# Mutating a minibinder against the needle protein Hcp

The surface this binder covered had two parts: an exposed β-strand, whose backbone could pair with another strand, and a neighboring helix bearing both hydrophobic and charged side chains. It belonged to Hcp, the needle protein of a type VI secretion system from Bacteroidales.

Target sequence: MFGYTVFLKIGNLAASSLTDMYKDSYQLIGCEFGFAQGIDIKGQAQTEVKGGTFYVTYPHLPNRDMIQWMLDARKYQSGAIVVHDNQGSTLEKILFEQATCVDMEISYIRQGKSYIATKLTVQAQKLAFGTEVFENQWVF

Starting minibinder, 68 residues: GDDYAPPFQLRIIAIDPDGIRIPLRRRPDAEDDDDEIRRALREAIAVVRANPDLGEFVALLRLMIELL

Folding the sequences together gives this model.
């Protein structure tokens, strides 16, 4: 009841993000976003900013759709990471476009209390954090 | 080169009977490694099947083979 809840939403069902209509919804226990950039000996950037990667932790075994997302290198999906407060109001919505699942780790720990977790690493072509947008330039 | 596809890396890690970790990452430079993935998944099934409490993991691993 108290605290935030975080969801991975996949499959926009409407043309507008205002409707919050998605095909699938997975409640998460973790979500992280990562960015990286190389620096030369003068402290100048050597490479493009590498971004659009996020990590989600889902406290269940993966379903068929998650497995297909991981195993099919050509399956790209769009959706959102949605954060709700303890009263169900949306605090934050991070949009992703053309995302592929590049890593999946399925864990089951039986010692002590049992834990099930599926951790996905997702690479998105585009991420939007409110008015801030990160977009990868994918080339031939 | 074809740079518009994100990189993938496949890895299957050994399963401890008291705990299981199944890390999968598909590598684009090993795009035709489905037979290696299938072999690794079948080996994992053999380990997991020895523990009857892990029947859901056997079903999961078989589903992964089916979806390759």
């Amino acid at each position: 009841m108290f605290g935030y809840t975080v969801f991975l939403k996949i499959g926009n069902l409407a043309a507008s993000s205002l409707t919050d209509m998605y095909k699938d919804s997975y409640q998460l226990i973790g979500c992280e976003f990562g960015f990286a950039q190389g620096i030369d000996i003068k402290g100048q950037a050597q490479t493009e900013v590498k971004g659009g990667t996020f990590y989600v932790t889902y406290p269940h075994l993966p379903n068929r759709d998650m497995i297909q997302w991981m195993l099919d290198a050509r399956k790209y999906q769009s959706g959102a990471i949605v954060v709700h407060d303890n009263q169900g109001s949306t605090l934050e919505k991070i949009l992703f476009e053309q995302a592929t699942c590049v890593d999946m780790e399925i864990s089951y720990i039986r010692q002590g209390k049992s834990y099930i977790a599926t951790k996905l690493t997702v690479q998105a072509q585009k991420l939007a954090f409110g008015t801030e947008v990160f977009e990868n330039q994918w080339v031939f | 080169g074809d740079d518009y596809a994100p990189p993938f890396q496949l890895r299957i890690i050994a399963i401890d009977p008291d705990g299981i970790r199944i890390p999968l990452r598909r590598r684009p430079d090993a795009e035709d490694d489905d037979d290696e993935i299938r072999r690794a998944l079948r080996e994992a099934i053999a380990v997991v099947r020895a523990n009857p409490d892990l029947g859901e993991f056997v079903a999961l691993l078989r589903l992964m083979i089916e979806l390759l």

The binder's second strand paired with Hcp from Met104 to Tyr108, while its second helix lay across Hcp's Leu61, Ile67 and Ile106. All structures and outcomes here came from comparing computed models, not from measurements. Each variant was made from the best design so far, called the working design.

## 1. E31Q

Glu31, in a binder loop, formed a salt bridge with Hcp's Arg74. The predicted consequence of E31Q was preserved binding. The neutral glutamine made no lasting contact, suggesting that the bridge contributed little. The working design stayed unchanged.

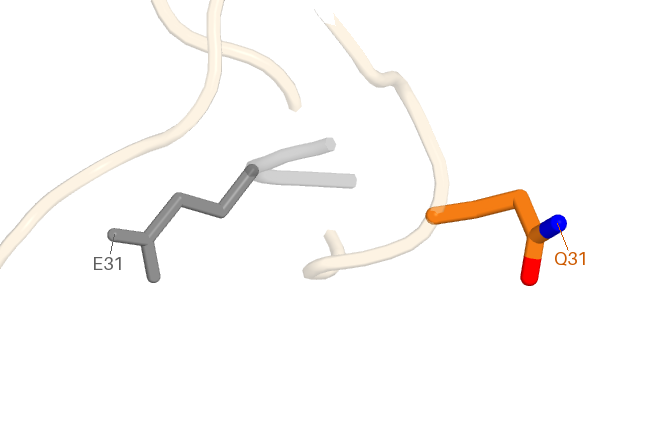
E31Q, with the old binder laid onto the new pose, the old side chain gray and the new one orange; target residues, blue in close-ups, were too distant to draw. Throughout, dashed lines are the polar contacts of just the one model drawn; the description keeps to bonds found in a majority of the models.

## 2. R25N/E66D

The binder's Arg25, on the second strand, and Glu66, on the second helix, formed salt bridges with Hcp's Asp103 and Arg64, respectively. Following R25N/E66D, the binder was predicted to bind about as strongly as before.

Neither new residue held a steady contact, and the pose shifted. Binder residues 20, 22 and 24 lost their backbone hydrogen bonds to the target, while the binder's Gln9 paired with Hcp's Met104. This different arrangement may have compensated for the losses. It was not adopted.

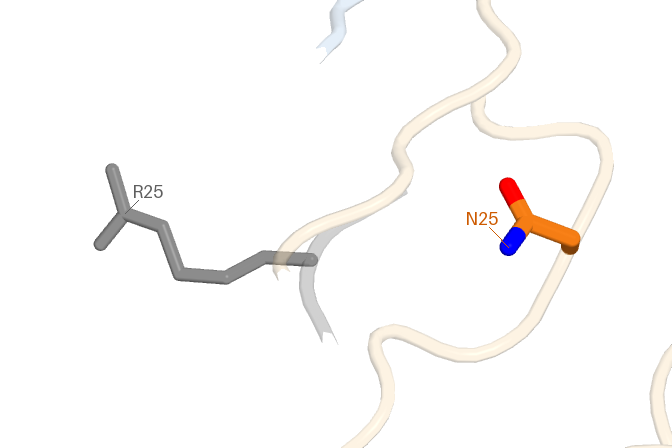
R25N, with the old binder laid onto the new pose and no target residue near enough to draw.

## 3. D3V/Y4V

Near the binder's N-terminus, Asp3 grazed Hcp's Val139 and Phe140, and Tyr4 rested against its Trp138. The computed verdict on D3V/Y4V was neutral for binding. Val3 brushed Hcp's Val139 and Val4 had no consistent partner, so the aromatic contact seemed dispensable. Neither mutation was kept.

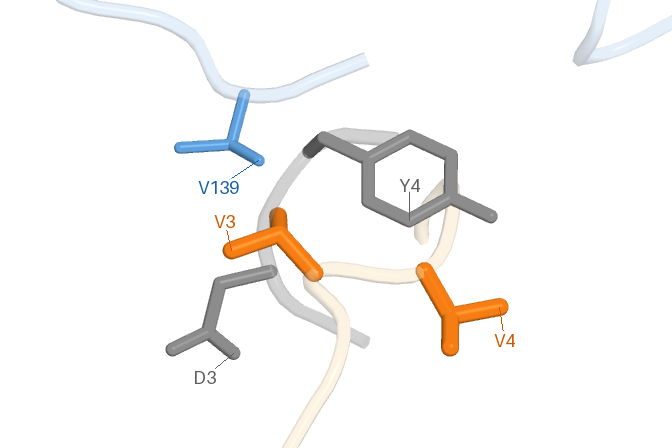
D3V/Y4V beside Hcp's Val139, with the old binder laid onto the new pose.

## 4. F57R

Phe57, on the binder's second helix, nestled among Hcp's Leu61, Ile106 and Tyr108. F57R weakened predicted binding and was dropped. The variant could not be placed reliably, leaving its contacts unknown. Probably this hydrophobic patch suited a phenyl ring better than a charged group, which is costly to remove from water.

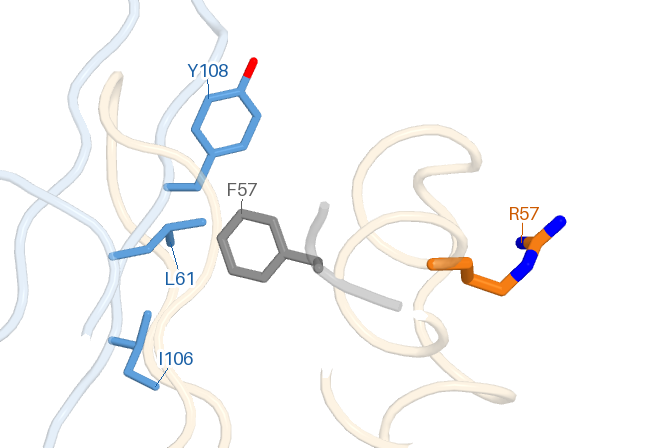
F57R laid onto the earlier pose, with Hcp's Leu61, Ile106 and Tyr108.

## 5. R26L

Arg26, on the binder's second strand, leaned against Hcp's Ala73. Following R26L, the binder was expected to bind more weakly, so arginine stayed. No dependable pose emerged. Leucine is shorter and cannot donate side-chain hydrogen bonds, so the position may have needed arginine's reach or its polar tip.

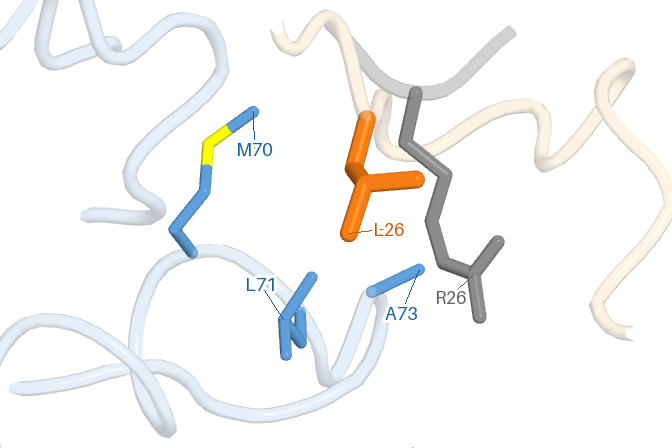
R26L with Hcp's Met70, Leu71 and Ala73.

## 6. R21L/L60I

The binder's strand residue Arg21 formed a salt bridge with Hcp's Glu105, and its helix residue Leu60 touched Hcp's Pro62, Ile67 and Ile106. The modelled verdict on R21L/L60I was destabilizing for binding, and the pair was discarded. The pose was uncertain. Losing the charge pair could have hurt, as could putting β-branched isoleucine into a packed helix, but the effects were not separated.

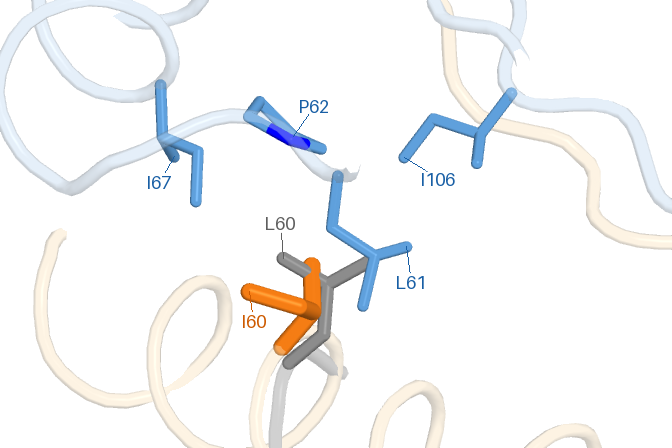
L60I with Hcp's Leu61, Pro62, Ile67 and Ile106.

## 7. G1M/P6N

In the binder's N-terminal loop, Gly1 had no regular partner and Pro6 only skimmed Hcp's Tyr76 and Val102. The consequence of G1M/P6N was weaker predicted binding, and the working design stood. The variant lacked a trustworthy pose, and such sparse original contacts did not explain the loss.

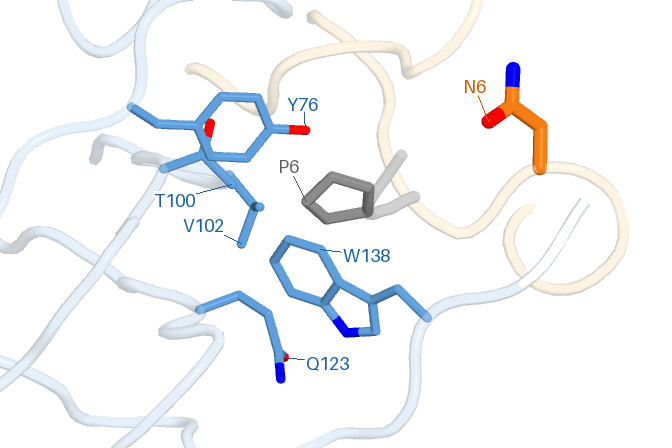
P6N laid onto the earlier pose, with Hcp residues including Tyr76, Val102 and Trp138.

## 8. R25Q

The binder's Arg25 lay against Hcp's Asp103 and paired with its charge. With R25Q, modelled binding remained about as strong as before. Gln25 still touched Asp103 and hydrogen-bonded to it, although the bridge from the binder's Arg21 to Hcp's Glu105 disappeared. A positive charge at position 25 therefore appeared optional. The mutation was not carried forward.

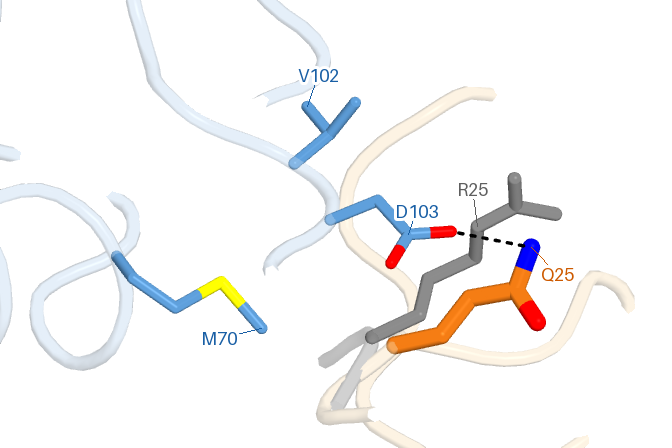
R25Q with Hcp's Met70, Val102 and Asp103.

## 9. P23R

Pro23, in the binder's second strand, made only glancing contact with Hcp's Met104 and Glu105. The predicted verdict on P23R was strongly stabilizing for binding, and this became the working design.

Arg23 lay against Hcp's Asp103 and Glu105, forming a salt bridge with the former. Nearby, the binder's Arg21 gained contact with Hcp's Ser107, and its Arg26 with Hcp's Val102. A long, positive side chain probably complemented the two acids. Removing proline, which fits poorly in β-strands, may also have helped.

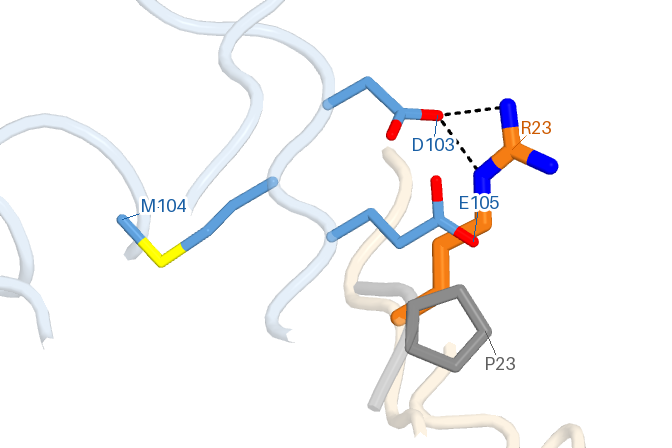
P23R with Hcp's Asp103, Met104 and Glu105.

## 10. D32P/L67V

The binder's loop residue Asp32 had no stable target contact, while Leu67, on its second helix, touched Hcp's Arg64, Ile67 and Gln68. Following D32P/L67V, the binder was predicted to bind much more strongly. Both mutations joined P23R in the working design.

Val67 kept the same partners, and Pro32 just reached Hcp's Ala73. The binder's Glu31 regained its bridge to Hcp's Arg74, and its Glu56 gained packing and a hydrogen bond with Hcp's Tyr108, though some packing by binder residues 26, 57 and 60 was lost. Proline may have stiffened the loop, or the smaller valine may have let the helix settle differently; neither was tested alone.

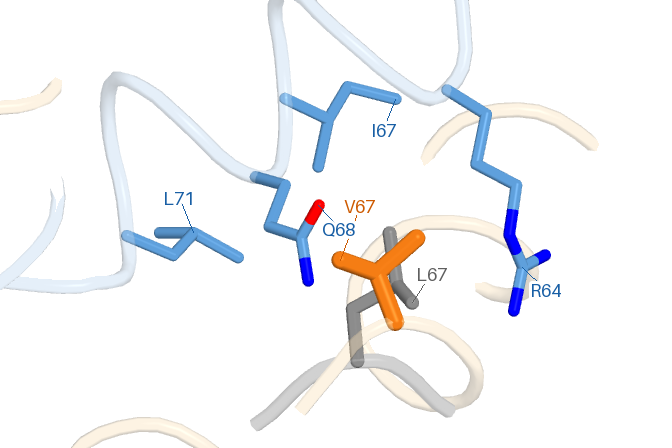
L67V with Hcp's Arg64, Ile67, Gln68 and Leu71.

## 11. P28A

Pro28, in a binder loop, sat against Hcp's Val102 and Gln123. P28A preserved computed binding but was not kept. Alanine only grazed those residues and Hcp's Tyr76, implying that close packing here was not essential.

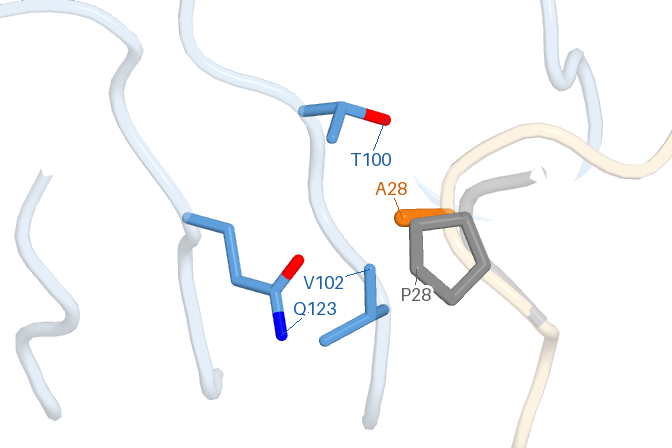
P28A with Hcp's Thr100, Val102 and Gln123.

## 12. I22L

The binder's strand residue Ile22 met Hcp's Ile106 through both packing and a backbone hydrogen bond. After I22L, the binder was expected to hold on about as well as before. Leucine lost the packing but retained the hydrogen bond, perhaps the more important interaction. The working design kept isoleucine.

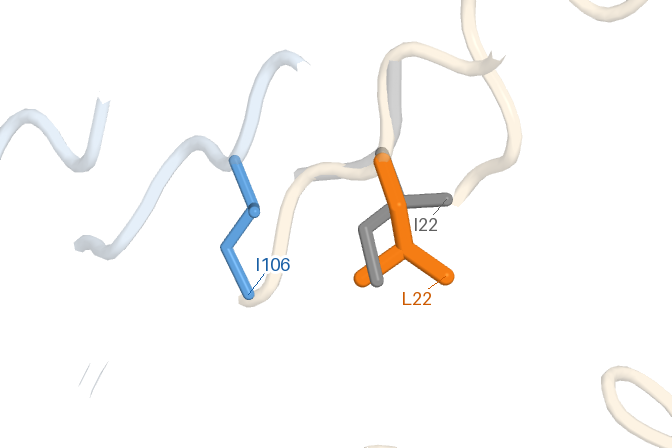
I22L with Hcp's Ile106.

## 13. E31D/I37M

The binder's Glu31 touched Hcp's Arg74 and formed a salt bridge with it, while Ile37, on the binder's first helix, brushed Hcp's Leu71. E31D/I37M came out as destabilizing for predicted binding and was rejected.

The shorter Asp31 lost hold of Arg74, Met37 still only brushed Leu71, and the binder's Leu24 lost contact with Hcp's Met70. Since the first variant had tolerated losing the bridge, disturbed packing was a plausible cause, but neither mutation could be singled out.

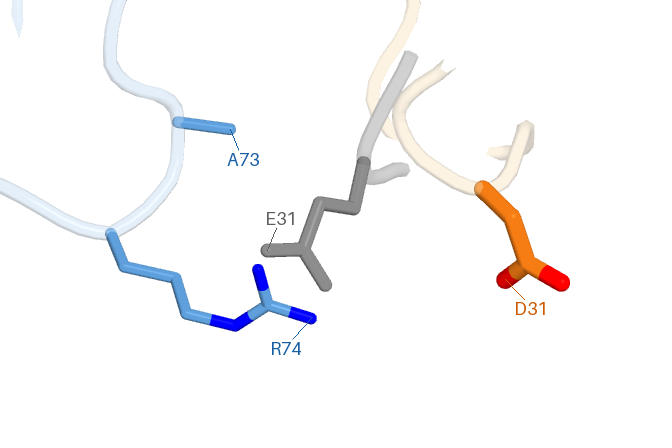
E31D with Hcp's Ala73 and Arg74.

## 14. E66M

Glu66, on the binder's second helix, paired with Hcp's Arg64. The modelled consequence of E66M was essentially unchanged binding, and glutamate stayed. Methionine found no lasting partner. The salt bridge was probably worth little, as is common where water competes for the charges.

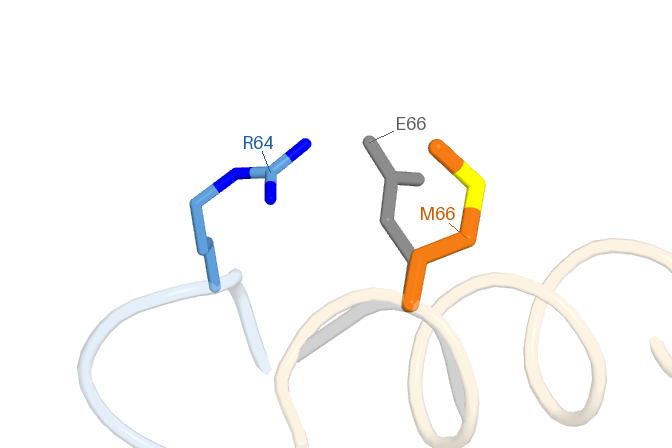
E66M with Hcp's Arg64.

## 15. E31Q

E31Q returned, now beside the binder's Pro32, with Glu31 both touching and charge-paired to Hcp's Arg74. Following the mutation, predicted binding was about as strong as before. Gln31 still rested on Arg74 without a salt bridge, and the binder's Glu66 lost its bridge to Hcp's Arg64. Both charge pairs again seemed dispensable, and the working design was unchanged.

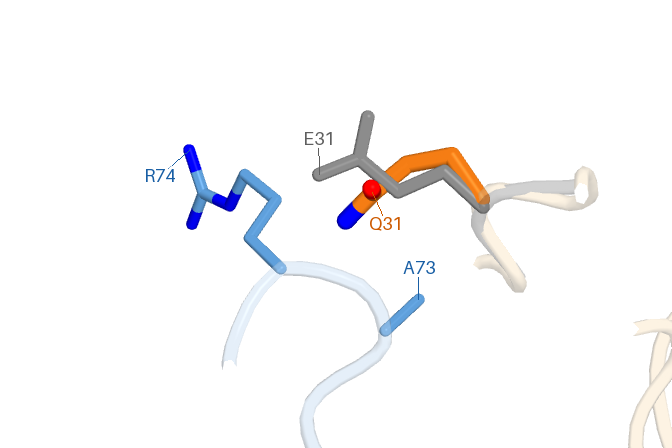
E31Q with Hcp's Ala73 and Arg74.

## 16. I13G/I20V

Ile13, on the binder's first strand, touched Hcp's Glu105. Ile20, on its second, lay against Hcp's Tyr108 and shared a backbone hydrogen bond with it. The computed verdict on I13G/I20V was destabilizing for binding, so both isoleucines stayed.

Gly13 made no steady contact, and Val20 kept only the hydrogen bond. Binder residues 22 and 56 also lost packing, while 23, 57 and 64 gained some. Glycine may have loosened the binder's sheet, or valine may have covered Tyr108 too poorly.

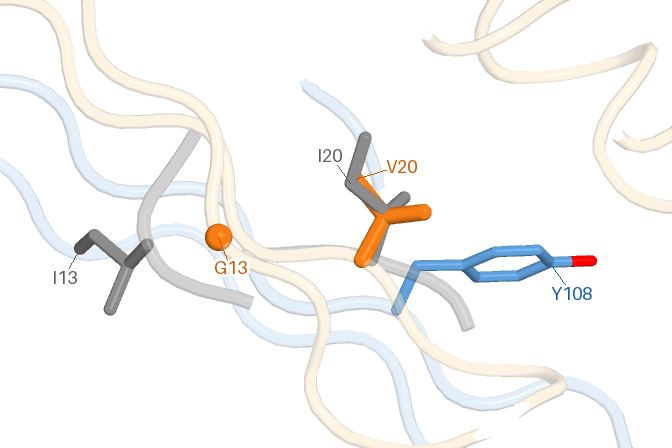
I13G/I20V with Hcp's Tyr108, the old binder laid onto the new pose.

## 17. L63F

Leu63, on the binder's second helix, contacted Hcp's Ile67. L63F preserved predicted binding and was not adopted. The larger ring reached Hcp's Arg64 as well, but the binder's Glu66 lost its bridge to that arginine, and its Glu56 lost contact with Hcp's Leu61. The gain and losses may have cancelled.

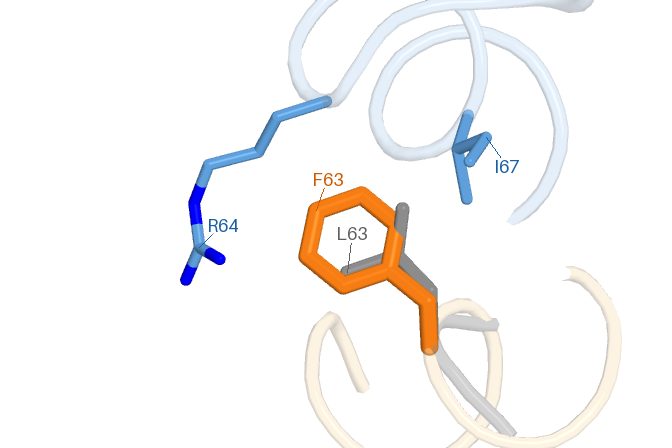
L63F with Hcp's Arg64 and Ile67.

## What Hcp wanted from a binder

The best design carried P23R/D32P/L67V. It had a confidently modelled interface and far better predicted binding than the start.

Final sequence: GDDYAPPFQLRIIAIDPDGIRIRLRRRPDAEPDDDEIRRALREAIAVVRANPDLGEFVALLRLMIEVL

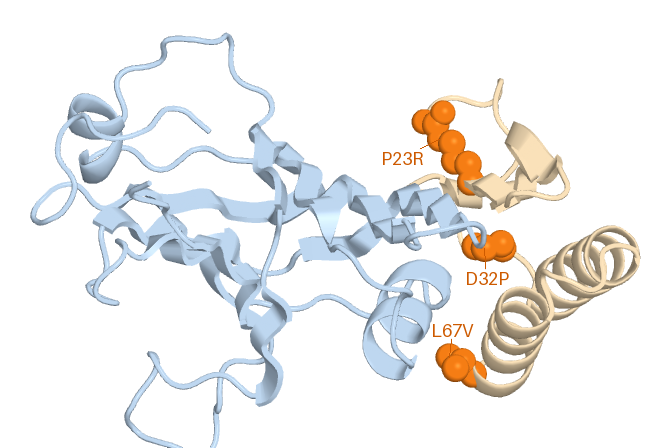
The final complex, with Hcp pale blue, the binder pale orange and the side chains changed by P23R/D32P/L67V as orange spheres.

The predictions favored a binder strand pairing its backbone with Hcp's Val102 to Tyr108 through positions 20, 22, 24 and 26. Arginines at binder positions 21 and 23 faced Hcp's acidic Glu105 and Asp103, with Arg23 the only gain traced to a single mutation. Position 26 appeared to need a long, polar side chain: in the final model, its arginine hydrogen-bonded to Hcp's Thr100 and to the backbone of Met70 and Cys101.

Alongside the strand, the models favored a hydrophobic helix face, with the binder's Phe57, Leu60, Leu63, Met64 and Val67 covering the patch around Hcp's Leu61, Ile67, Ile106 and Tyr108. The binder's Pro32 and Val67 were supported only as a pair, while salt bridges from its positions 25, 31 and 66 looked optional.

The predictions argued against arginine at binder position 57, leucine at 26 and proline at 23. They also disfavored R21L/L60I, G1M/P6N, E31D/I37M and I13G/I20V, without revealing which mutation in each pair was responsible.